# Nanobody replacements against a Nitrospirota PilZ domain-containing protein

A tryptophan in a loop marks this site on a PilZ domain-containing protein from Nitrospirota. Beside it, strands carry a patch of phenylalanines bordered by charged residues.

Target sequence: MNRHASTVRGSERSDEVTENERRGRRVDLSCRVFFFGKDDFEGEAVLVDVSTGGCQISTSETIAVGALLKLSIFLPDHKWPMRVDEVIVRWAQDGRYGIEFTSIRLAQRERLRALVMKGKG

Starting nanobody: DVQLVESGGGLVQAGGSLRLSCAASGFTFSDYAMYWGRQAPGKGREWVSFILRRGRGAAYASSVKGRFTISRDNAKNTLYLQMNNLKPEDTALYYCAKFDFNVGPDEDSWGQGTQVTVSS

Here is the predicted structure of the unmutated complex.
Amino acid sequence: MNRHASTVRGSERSDEVTENERRGRRVDLSCRVFFFGKDDFEGEAVLVDVSTGGCQISTSETIAVGALLKLSIFLPDHKWPMRVDEVIVRWAQDGRYGIEFTSIRLAQRERLRALVMKGKG
Amino acid sequence: DVQLVESGGGLVQAGGSLRLSCAASGFTFSDYAMYWGRQAPGKGREWVSFILRRGRGAAYASSVKGRFTISRDNAKNTLYLQMNNLKPEDTALYYCAKFDFNVGPDEDSWGQGTQVTVSS
Repeated sequence: MNRHASTVRGSERSDEVTENERRGRRVDLSCRVFFFGKDDFEGEAVLVDVSTGGCQISTSETIAVGALLKLSIFLPDHKWPMRVDEVIVRWAQDGRYGIEFTSIRLAQRERLRALVMKGKG
Repeated sequence: DVQLVESGGGLVQAGGSLRLSCAASGFTFSDYAMYWGRQAPGKGREWVSFILRRGRGAAYASSVKGRFTISRDNAKNTLYLQMNNLKPEDTALYYCAKFDFNVGPDEDSWGQGTQVTVSS
């Protein structure tokens, strides 16, 4: 397996492995995600999990680590699709991509918090 | 400049079908993802279905999945919603909308809507 991203920053995993403090609860979902990048790049993915700070998606599209995207996430709360104005792809492995939300409106972060609280946790 | 004109609504019995159309002008239709929303009496507006710019991917609200099909014809600048097995709870004003991420989180452009009324 290639794990390029974990060594690039030179930062220890110590902060990232702190249990529930590090990222809050993640909820397993199988919802649709549409992603939009530079130069008309677009595609669809399945949401694997989500937290208030990021998500994991699964797609057959090839997305570069470090890519900046916009997301439309179709959450199961029966509300409007959540628009995330800017995310960054932090890692890629076997068609899965780890995503950090870098620009997200407060209202959408609150939606995520409510969703995560209703899921086990 | 953006204009979205919905049509195809009407009165239909439960179990029936309708096809909605949305004629788009004032922008390059193929550059934008599009979607349908609806607003029932006494309720807020909700999304119904979403389609990528090239029509290869689509998403549906759980209440309509399996019954509604979104499609688009980029050569005719037209968005469609095929609605089958209609139920009284589908009664609403249906709107199409232009979805735009490229300039930031701007409010989408919406049409005036077309009324769908499903009788029992």

All structures and binding outcomes here are computational estimates, and none has been measured. Numbering is sequential along each chain, not by an antibody scheme. Each step alters the working design, the best nanobody so far, and is compared with it.

## Step 1: Phenylalanine in place of Asp106, glutamate in place of Asp108

In CDR3, Asp106 has no steady target contact, while Asp108 forms a salt bridge with target Arg83. Replacing both is predicted to be harmful, and neither replacement is kept. Phe106 meets target Trp80 and Glu108 retains the bridge, but binder Trp110 leaves Trp80 and binder Tyr35 loses its hydrogen bond to Arg83, which may outweigh the gain.

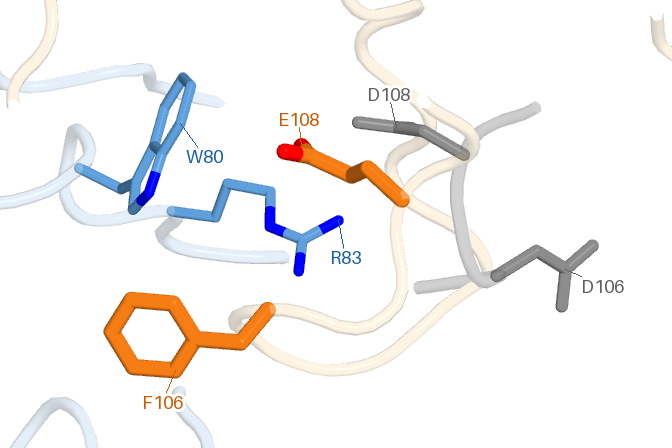
Phe106 and Glu108 with target Trp80 and Arg83; old side chains are gray, new ones orange and target residues blue. Each close-up shows one of several predicted models, with close polar atoms joined by dashes; the text goes by what most predictions agree on, which may be fewer bonds.

## Step 2: Alanine in place of Phe99, aspartate in place of Gly104

Phe99 of CDR3 rests against target Ser72 and Arg83, while Gly104 has no steady partner. Predicted affinity increases, and this becomes the working design. Ala99 only grazes Arg83, whereas Asp104 forms a salt bridge with target Arg105. The new charge pair is a plausible cause, though neither replacement is tested alone.

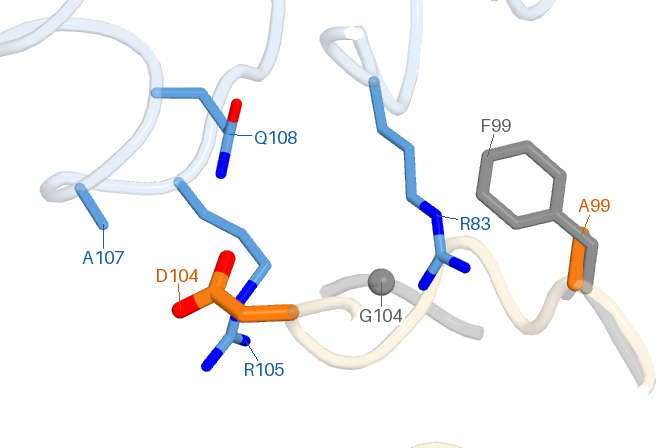
Ala99 and Asp104 with target Arg83 and Arg105, the old binder overlaid on the new pose.

## Step 3: Valine in place of Ala33, glutamate in place of Asp104

Ala33 of CDR1 touches target Phe36, and Asp104 pairs with target Arg105. The predicted effect is strongly negative, so the working design stands. Val33 still touches Phe36, but Glu104 trades the salt bridge for a hydrogen bond to target Gln108. The longer acid may fit poorly beside Arg105.

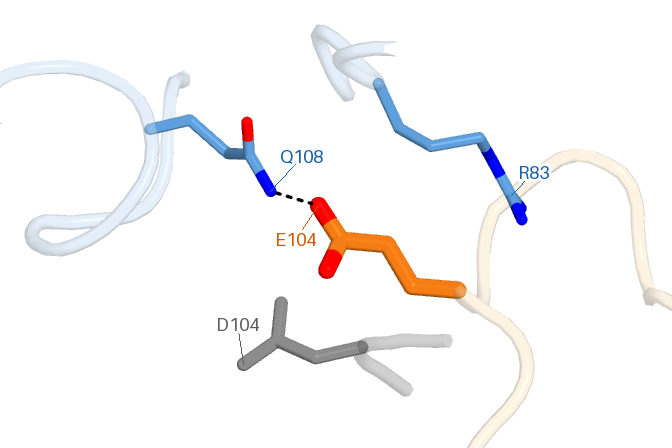
Glu104 with target Arg83 and Gln108, the old binder overlaid on the new pose.

## Step 4: Isoleucine in place of Leu52, glycine in place of Arg53

In CDR2, Leu52 contacts target Phe34, Phe36, Glu42 and Gly43. Arg53 lies against Phe36, pairs with Glu42 and hydrogen-bonds to the target backbone at Gly37 and Phe41. The replacements are predicted to weaken binding and are dropped. Ile52 preserves most contacts, but Gly53 keeps only a backbone bond to Glu42, suggesting that the arginine side chain is missed.

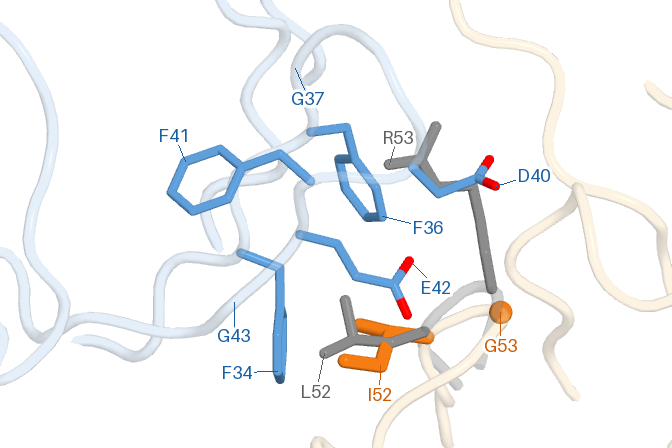
Ile52 and Gly53 with target Phe34, Phe36 and Glu42.

## Step 5: Tryptophan in place of Tyr35, lysine in place of Arg54

Tyr35 of CDR1 touches target Trp80, while Arg54 of CDR2 contacts target Asp40 and Glu42. The pair is predicted to be tolerated, without gain, and is not kept. Trp35 shifts to target Pro81, and Lys54 preserves arginine's salt bridge to Asp40, so similar chemistry probably serves equally well.

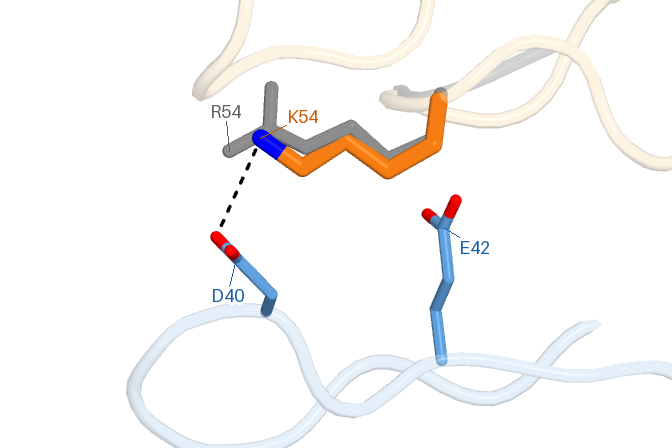
Lys54 with target Asp40 and Glu42.

## Step 6: Threonine in place of Leu52

Binder Leu52 sits where target Phe34 and Phe36 meet Glu42 and Gly43. This lone replacement is predicted to be helpful and is carried forward. Thr52 still touches both rings and adds a hydrogen bond to Glu42. Its smaller, branched shape, its hydroxyl or both may suit this boundary between oily and charged surface.

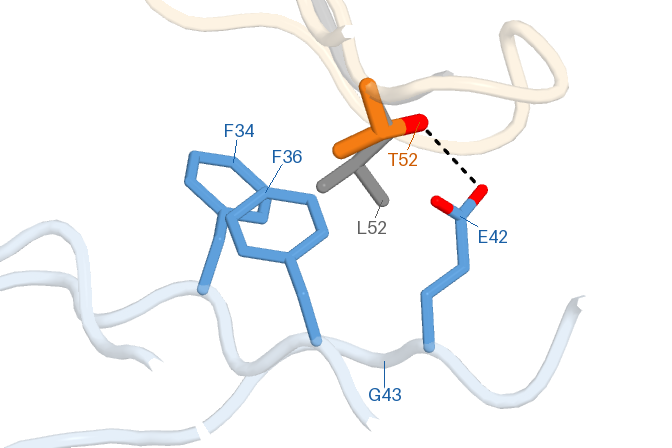
Thr52 with target Phe34, Phe36, Glu42 and Gly43.

## Step 7: Valine in place of Ala33, methionine in place of Ala99

Binder Ala33 contacts target Phe36, and Ala99 scarcely reaches target Arg83. Together the replacements are predicted to strengthen binding, and both join the working design. Val33 stays on Phe36, Met99 lies against Arg83, and binder Asn102 gains contact with target Asp85. Fuller packing may explain the gain, which also hints that valine was not the main problem in step 3.

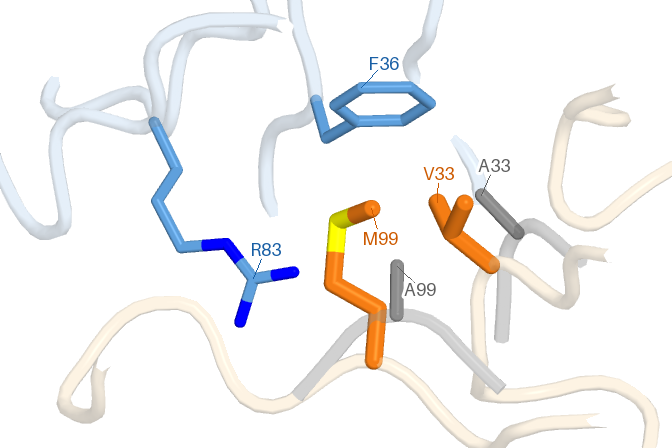
Val33 and Met99 with target Phe36 and Arg83.

## Step 8: Lysine in place of Arg53

Binder Arg53 engages target Phe36, Gly37, Phe41 and Glu42. Predicted affinity is essentially unchanged, and arginine stays. Lys53 keeps the Phe36 contact and the backbone bond to Glu42 but loses the salt bridge and other hydrogen bonds, so those appear dispensable when a long, positive side chain remains.

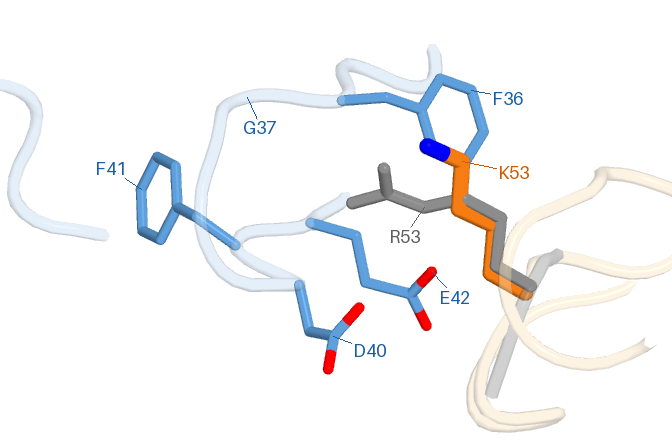
Lys53 with target Phe36, Gly37, Phe41 and Glu42.

## Step 9: Isoleucine in place of both Arg53 and Phe101

Binder Arg53 spans target Phe36 and Glu42, while Phe101 of CDR3 nestles among target Phe36, Lys70, Leu71, Ser72, Arg83 and Asp85. The combination is predicted to be very damaging and is discarded. Ile53 loses arginine's polar side-chain contacts, and Ile101 reaches only Lys70 and Arg83. Isoleucine probably underfills the ring's space, though both losses may matter.

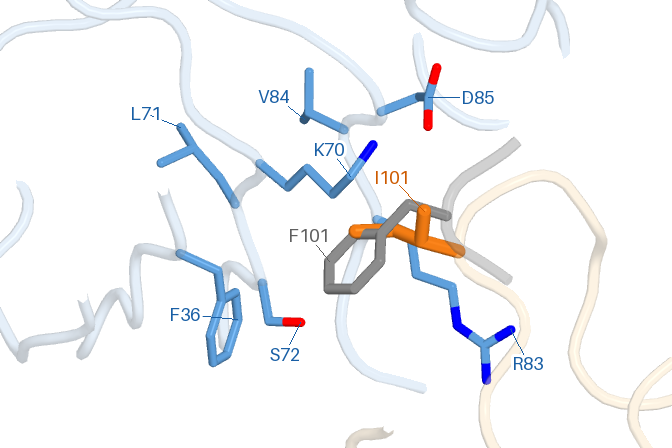
Ile101 with target Phe36, Lys70, Ser72 and Arg83.

## Step 10: Serine in place of Thr52, glycine in place of Arg53

Both CDR2 residues contact target Phe36 and Glu42, and Thr52 also touches target Phe34. Predicted affinity decreases, so neither replacement is retained. Ser52 and the Gly53 backbone still hydrogen-bond to Glu42, but neither residue reaches the rings. Hydrogen bonding alone seems insufficient here.

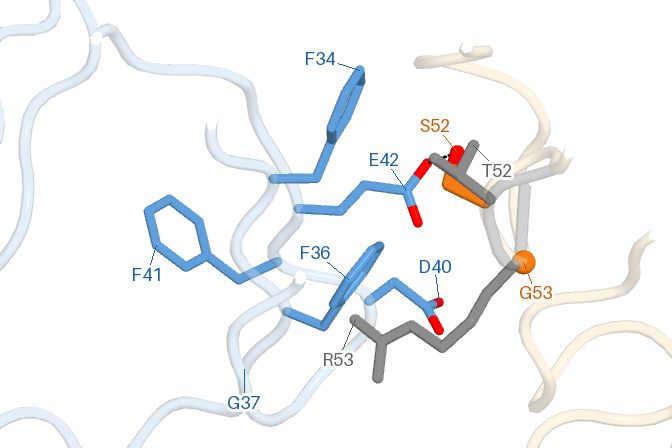
Ser52 and Gly53 with target Phe34, Phe36 and Glu42.

## Step 11: Arginine in place of Phe101, glutamine in place of Pro105

In CDR3, Phe101 lies across the target's strands, and Pro105 rests on target Trp80 and Arg83. This pair is predicted to weaken binding greatly and is dropped. Arg101 touches only target Phe36 and Lys70, and Gln105 only Trp80. Lost packing on Arg83 and a positive charge beside Lys70 are both plausible costs.

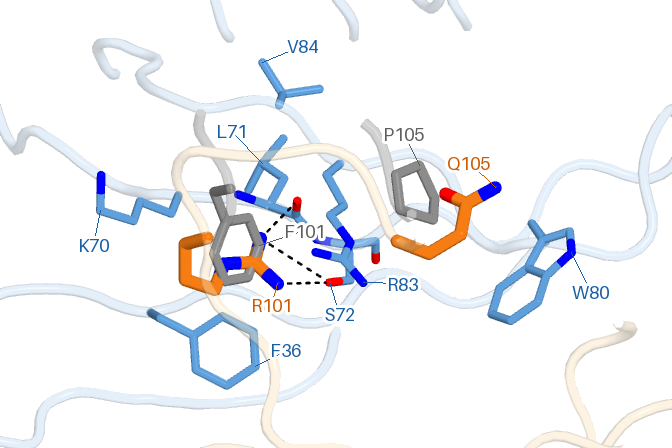
Arg101 and Gln105 with target Phe36, Lys70, Trp80 and Arg83.

## Step 12: Valine in place of Thr52, tyrosine in place of Val103

Binder Thr52 touches target Phe34 and Phe36 and hydrogen-bonds to Glu42, while Val103 of CDR3 bonds through its backbone to target Arg83. The predicted effect is neutral, leaving the working design as it is. Tyr103 keeps the backbone bond, and Val52 contacts threonine's partners without hydrogen bonding. Shape may therefore matter more than the hydroxyl at position 52.

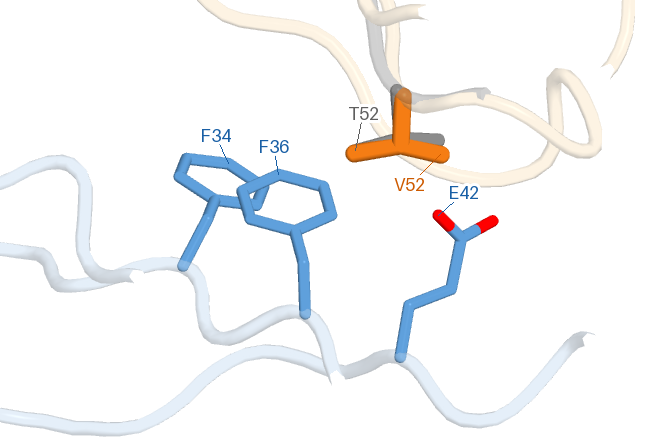
Val52 with target Phe34, Phe36 and Glu42.

## Step 13: Serine in place of Asp31, phenylalanine in place of Met99

Asp31 of CDR1 lies near the like-charged target Asp40, and binder Met99 contacts target Arg83. The replacements are predicted to be harmless but no better, and are not adopted. Ser31 has no steady contact, while Phe99 stays on Arg83. Unless the effects cancel, the repulsion is minor and position 99 accepts either hydrophobic residue.

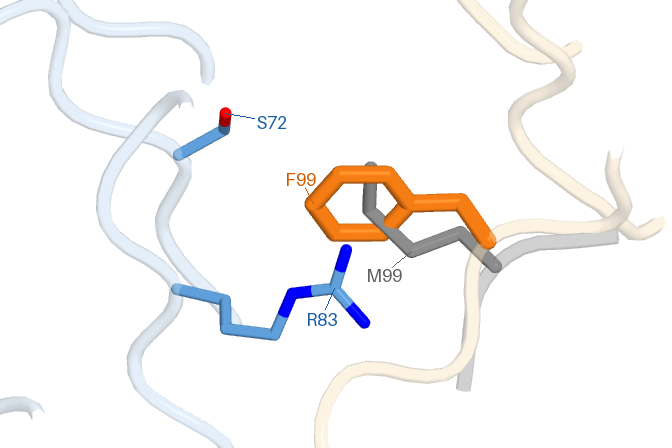
Phe99 with target Ser72 and Arg83.

## Step 14: Aspartate in place of Phe101

The binder's Phe101 ring contacts target Phe36, Lys70 through Ser72, Arg83 and Asp85. The predicted effect is negative, and phenylalanine stays. Asp101 merely brushes Lys70, and binder Asp100 loses its backbone bond to Arg83. A short acid apparently cannot stand in for broad aromatic packing, even near positive charges.

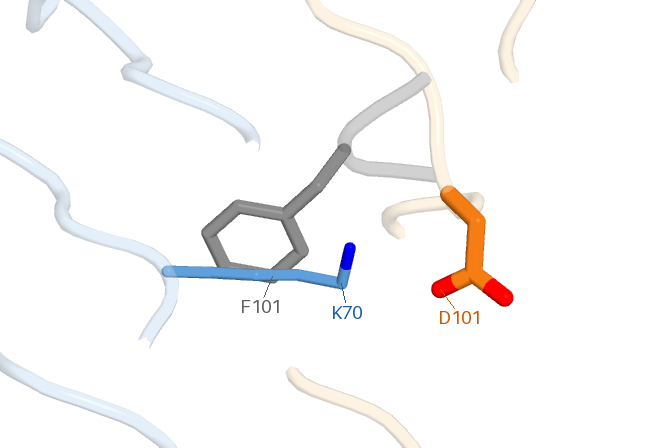
Asp101 with target Lys70, the old binder overlaid on the new pose.

## Step 15: Phenylalanine in place of Arg54

Binder Arg54 forms a salt bridge with target Asp40 and a backbone bond to target Glu42. Predicted affinity holds about level, and arginine remains. Phe54 touches both acids and keeps the backbone bond. Binder Arg56 now pairs with Glu42, perhaps offsetting the lost bridge.

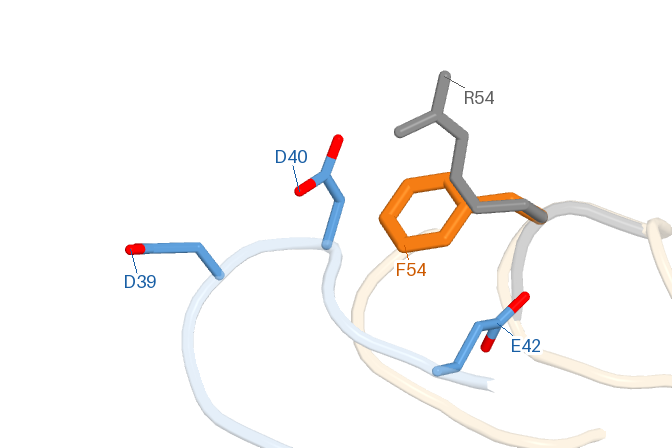
Phe54 with target Asp39, Asp40 and Glu42.

## Step 16: Glutamine in place of Asp104, tryptophan in place of Asp108

These CDR3 aspartates pair with target Arg105 and Arg83, respectively. Replacing them is predicted to be very harmful, so both stay. Gln104 hydrogen-bonds to Arg83, and Trp108 lies against target Trp80 and Arg83. Both salt bridges vanish, as does the one from binder Glu107 to Arg105, and the new contacts probably cannot compensate.

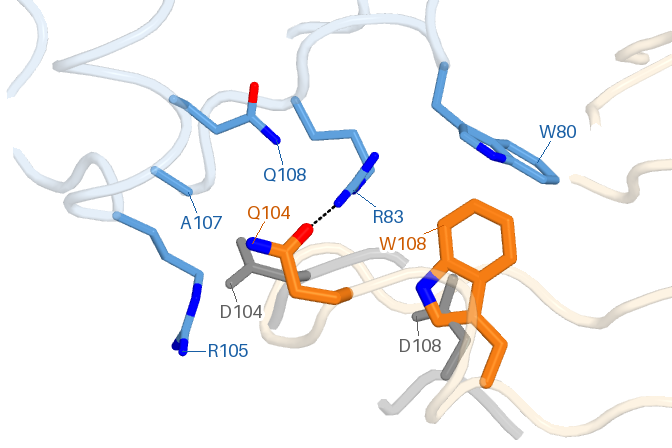
Gln104 and Trp108 with target Trp80, Arg83 and Arg105.

## Step 17: Tyrosine in place of Arg53, aspartate in place of Ala59

In CDR2, Arg53 engages target Phe36, Gly37, Phe41 and Glu42, while Ala59 touches target Phe74. The pair is predicted to be damaging and is left out. Asp59 keeps Phe74 and adds a salt bridge to target Arg32, but Tyr53 retains only Phe36 and the backbone bond to Glu42. Losing positive charge, or placing an acid against Phe74, may be responsible.

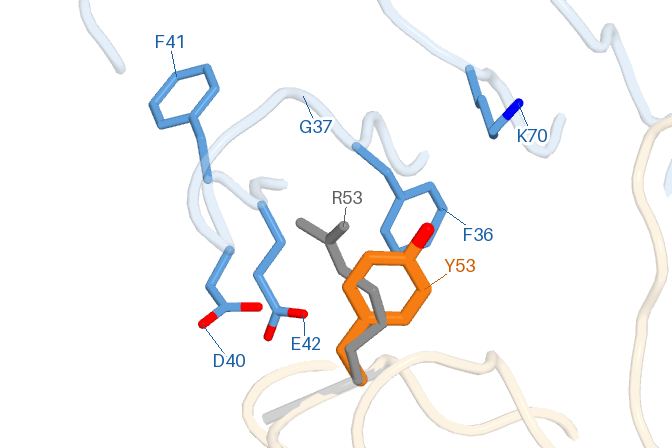
Tyr53 with target Phe36, Gly37, Phe41 and Glu42.

## The final design

The best design overall comes from step 7, with Val33, Thr52, Met99 and Asp104. Its interface is modelled with confidence, and its predicted binding is far better than the starting nanobody's.

Final sequence: DVQLVESGGGLVQAGGSLRLSCAASGFTFSDYVMYWGRQAPGKGREWVSFITRRGRGAAYASSVKGRFTISRDNAKNTLYLQMNNLKPEDTALYYCAKMDFNVDPDEDSWGQGTQVTVSS

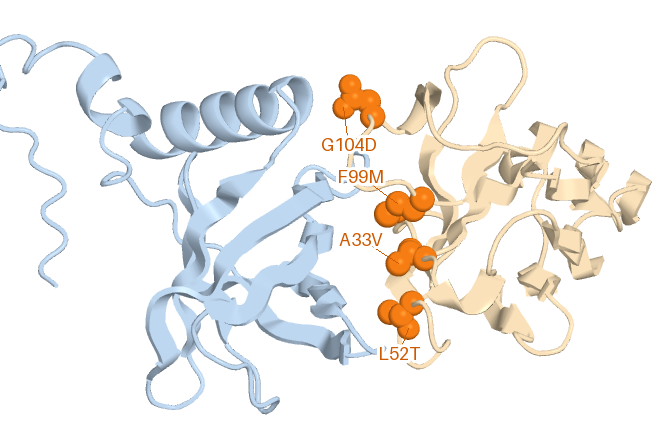
The final complex, with the target pale blue, the binder pale orange and side chains that differ from the start as orange spheres.

## What this target wants

The predictions favor phenylalanine at binder position 101, covering the target's strands, and CDR3 acids facing target Arg83 and Arg105, particularly aspartates at 108 and 104. Binder Trp47, Phe50 and Trp110, never varied here, supply further contact with the target's aromatic surface.

Near target Phe36 and Glu42, they favor compact, branched threonine or valine at binder position 52 and long, positive arginine or lysine at 53. Valine at 33 and methionine at 99 are favored as a pair, while position 54 is permissive.

The replacements to avoid are aspartate at 101 and, on evidence from paired replacements only, isoleucine or arginine at 101, uncharged residues at 53, and lengthening or removing the acids at 104 and 108.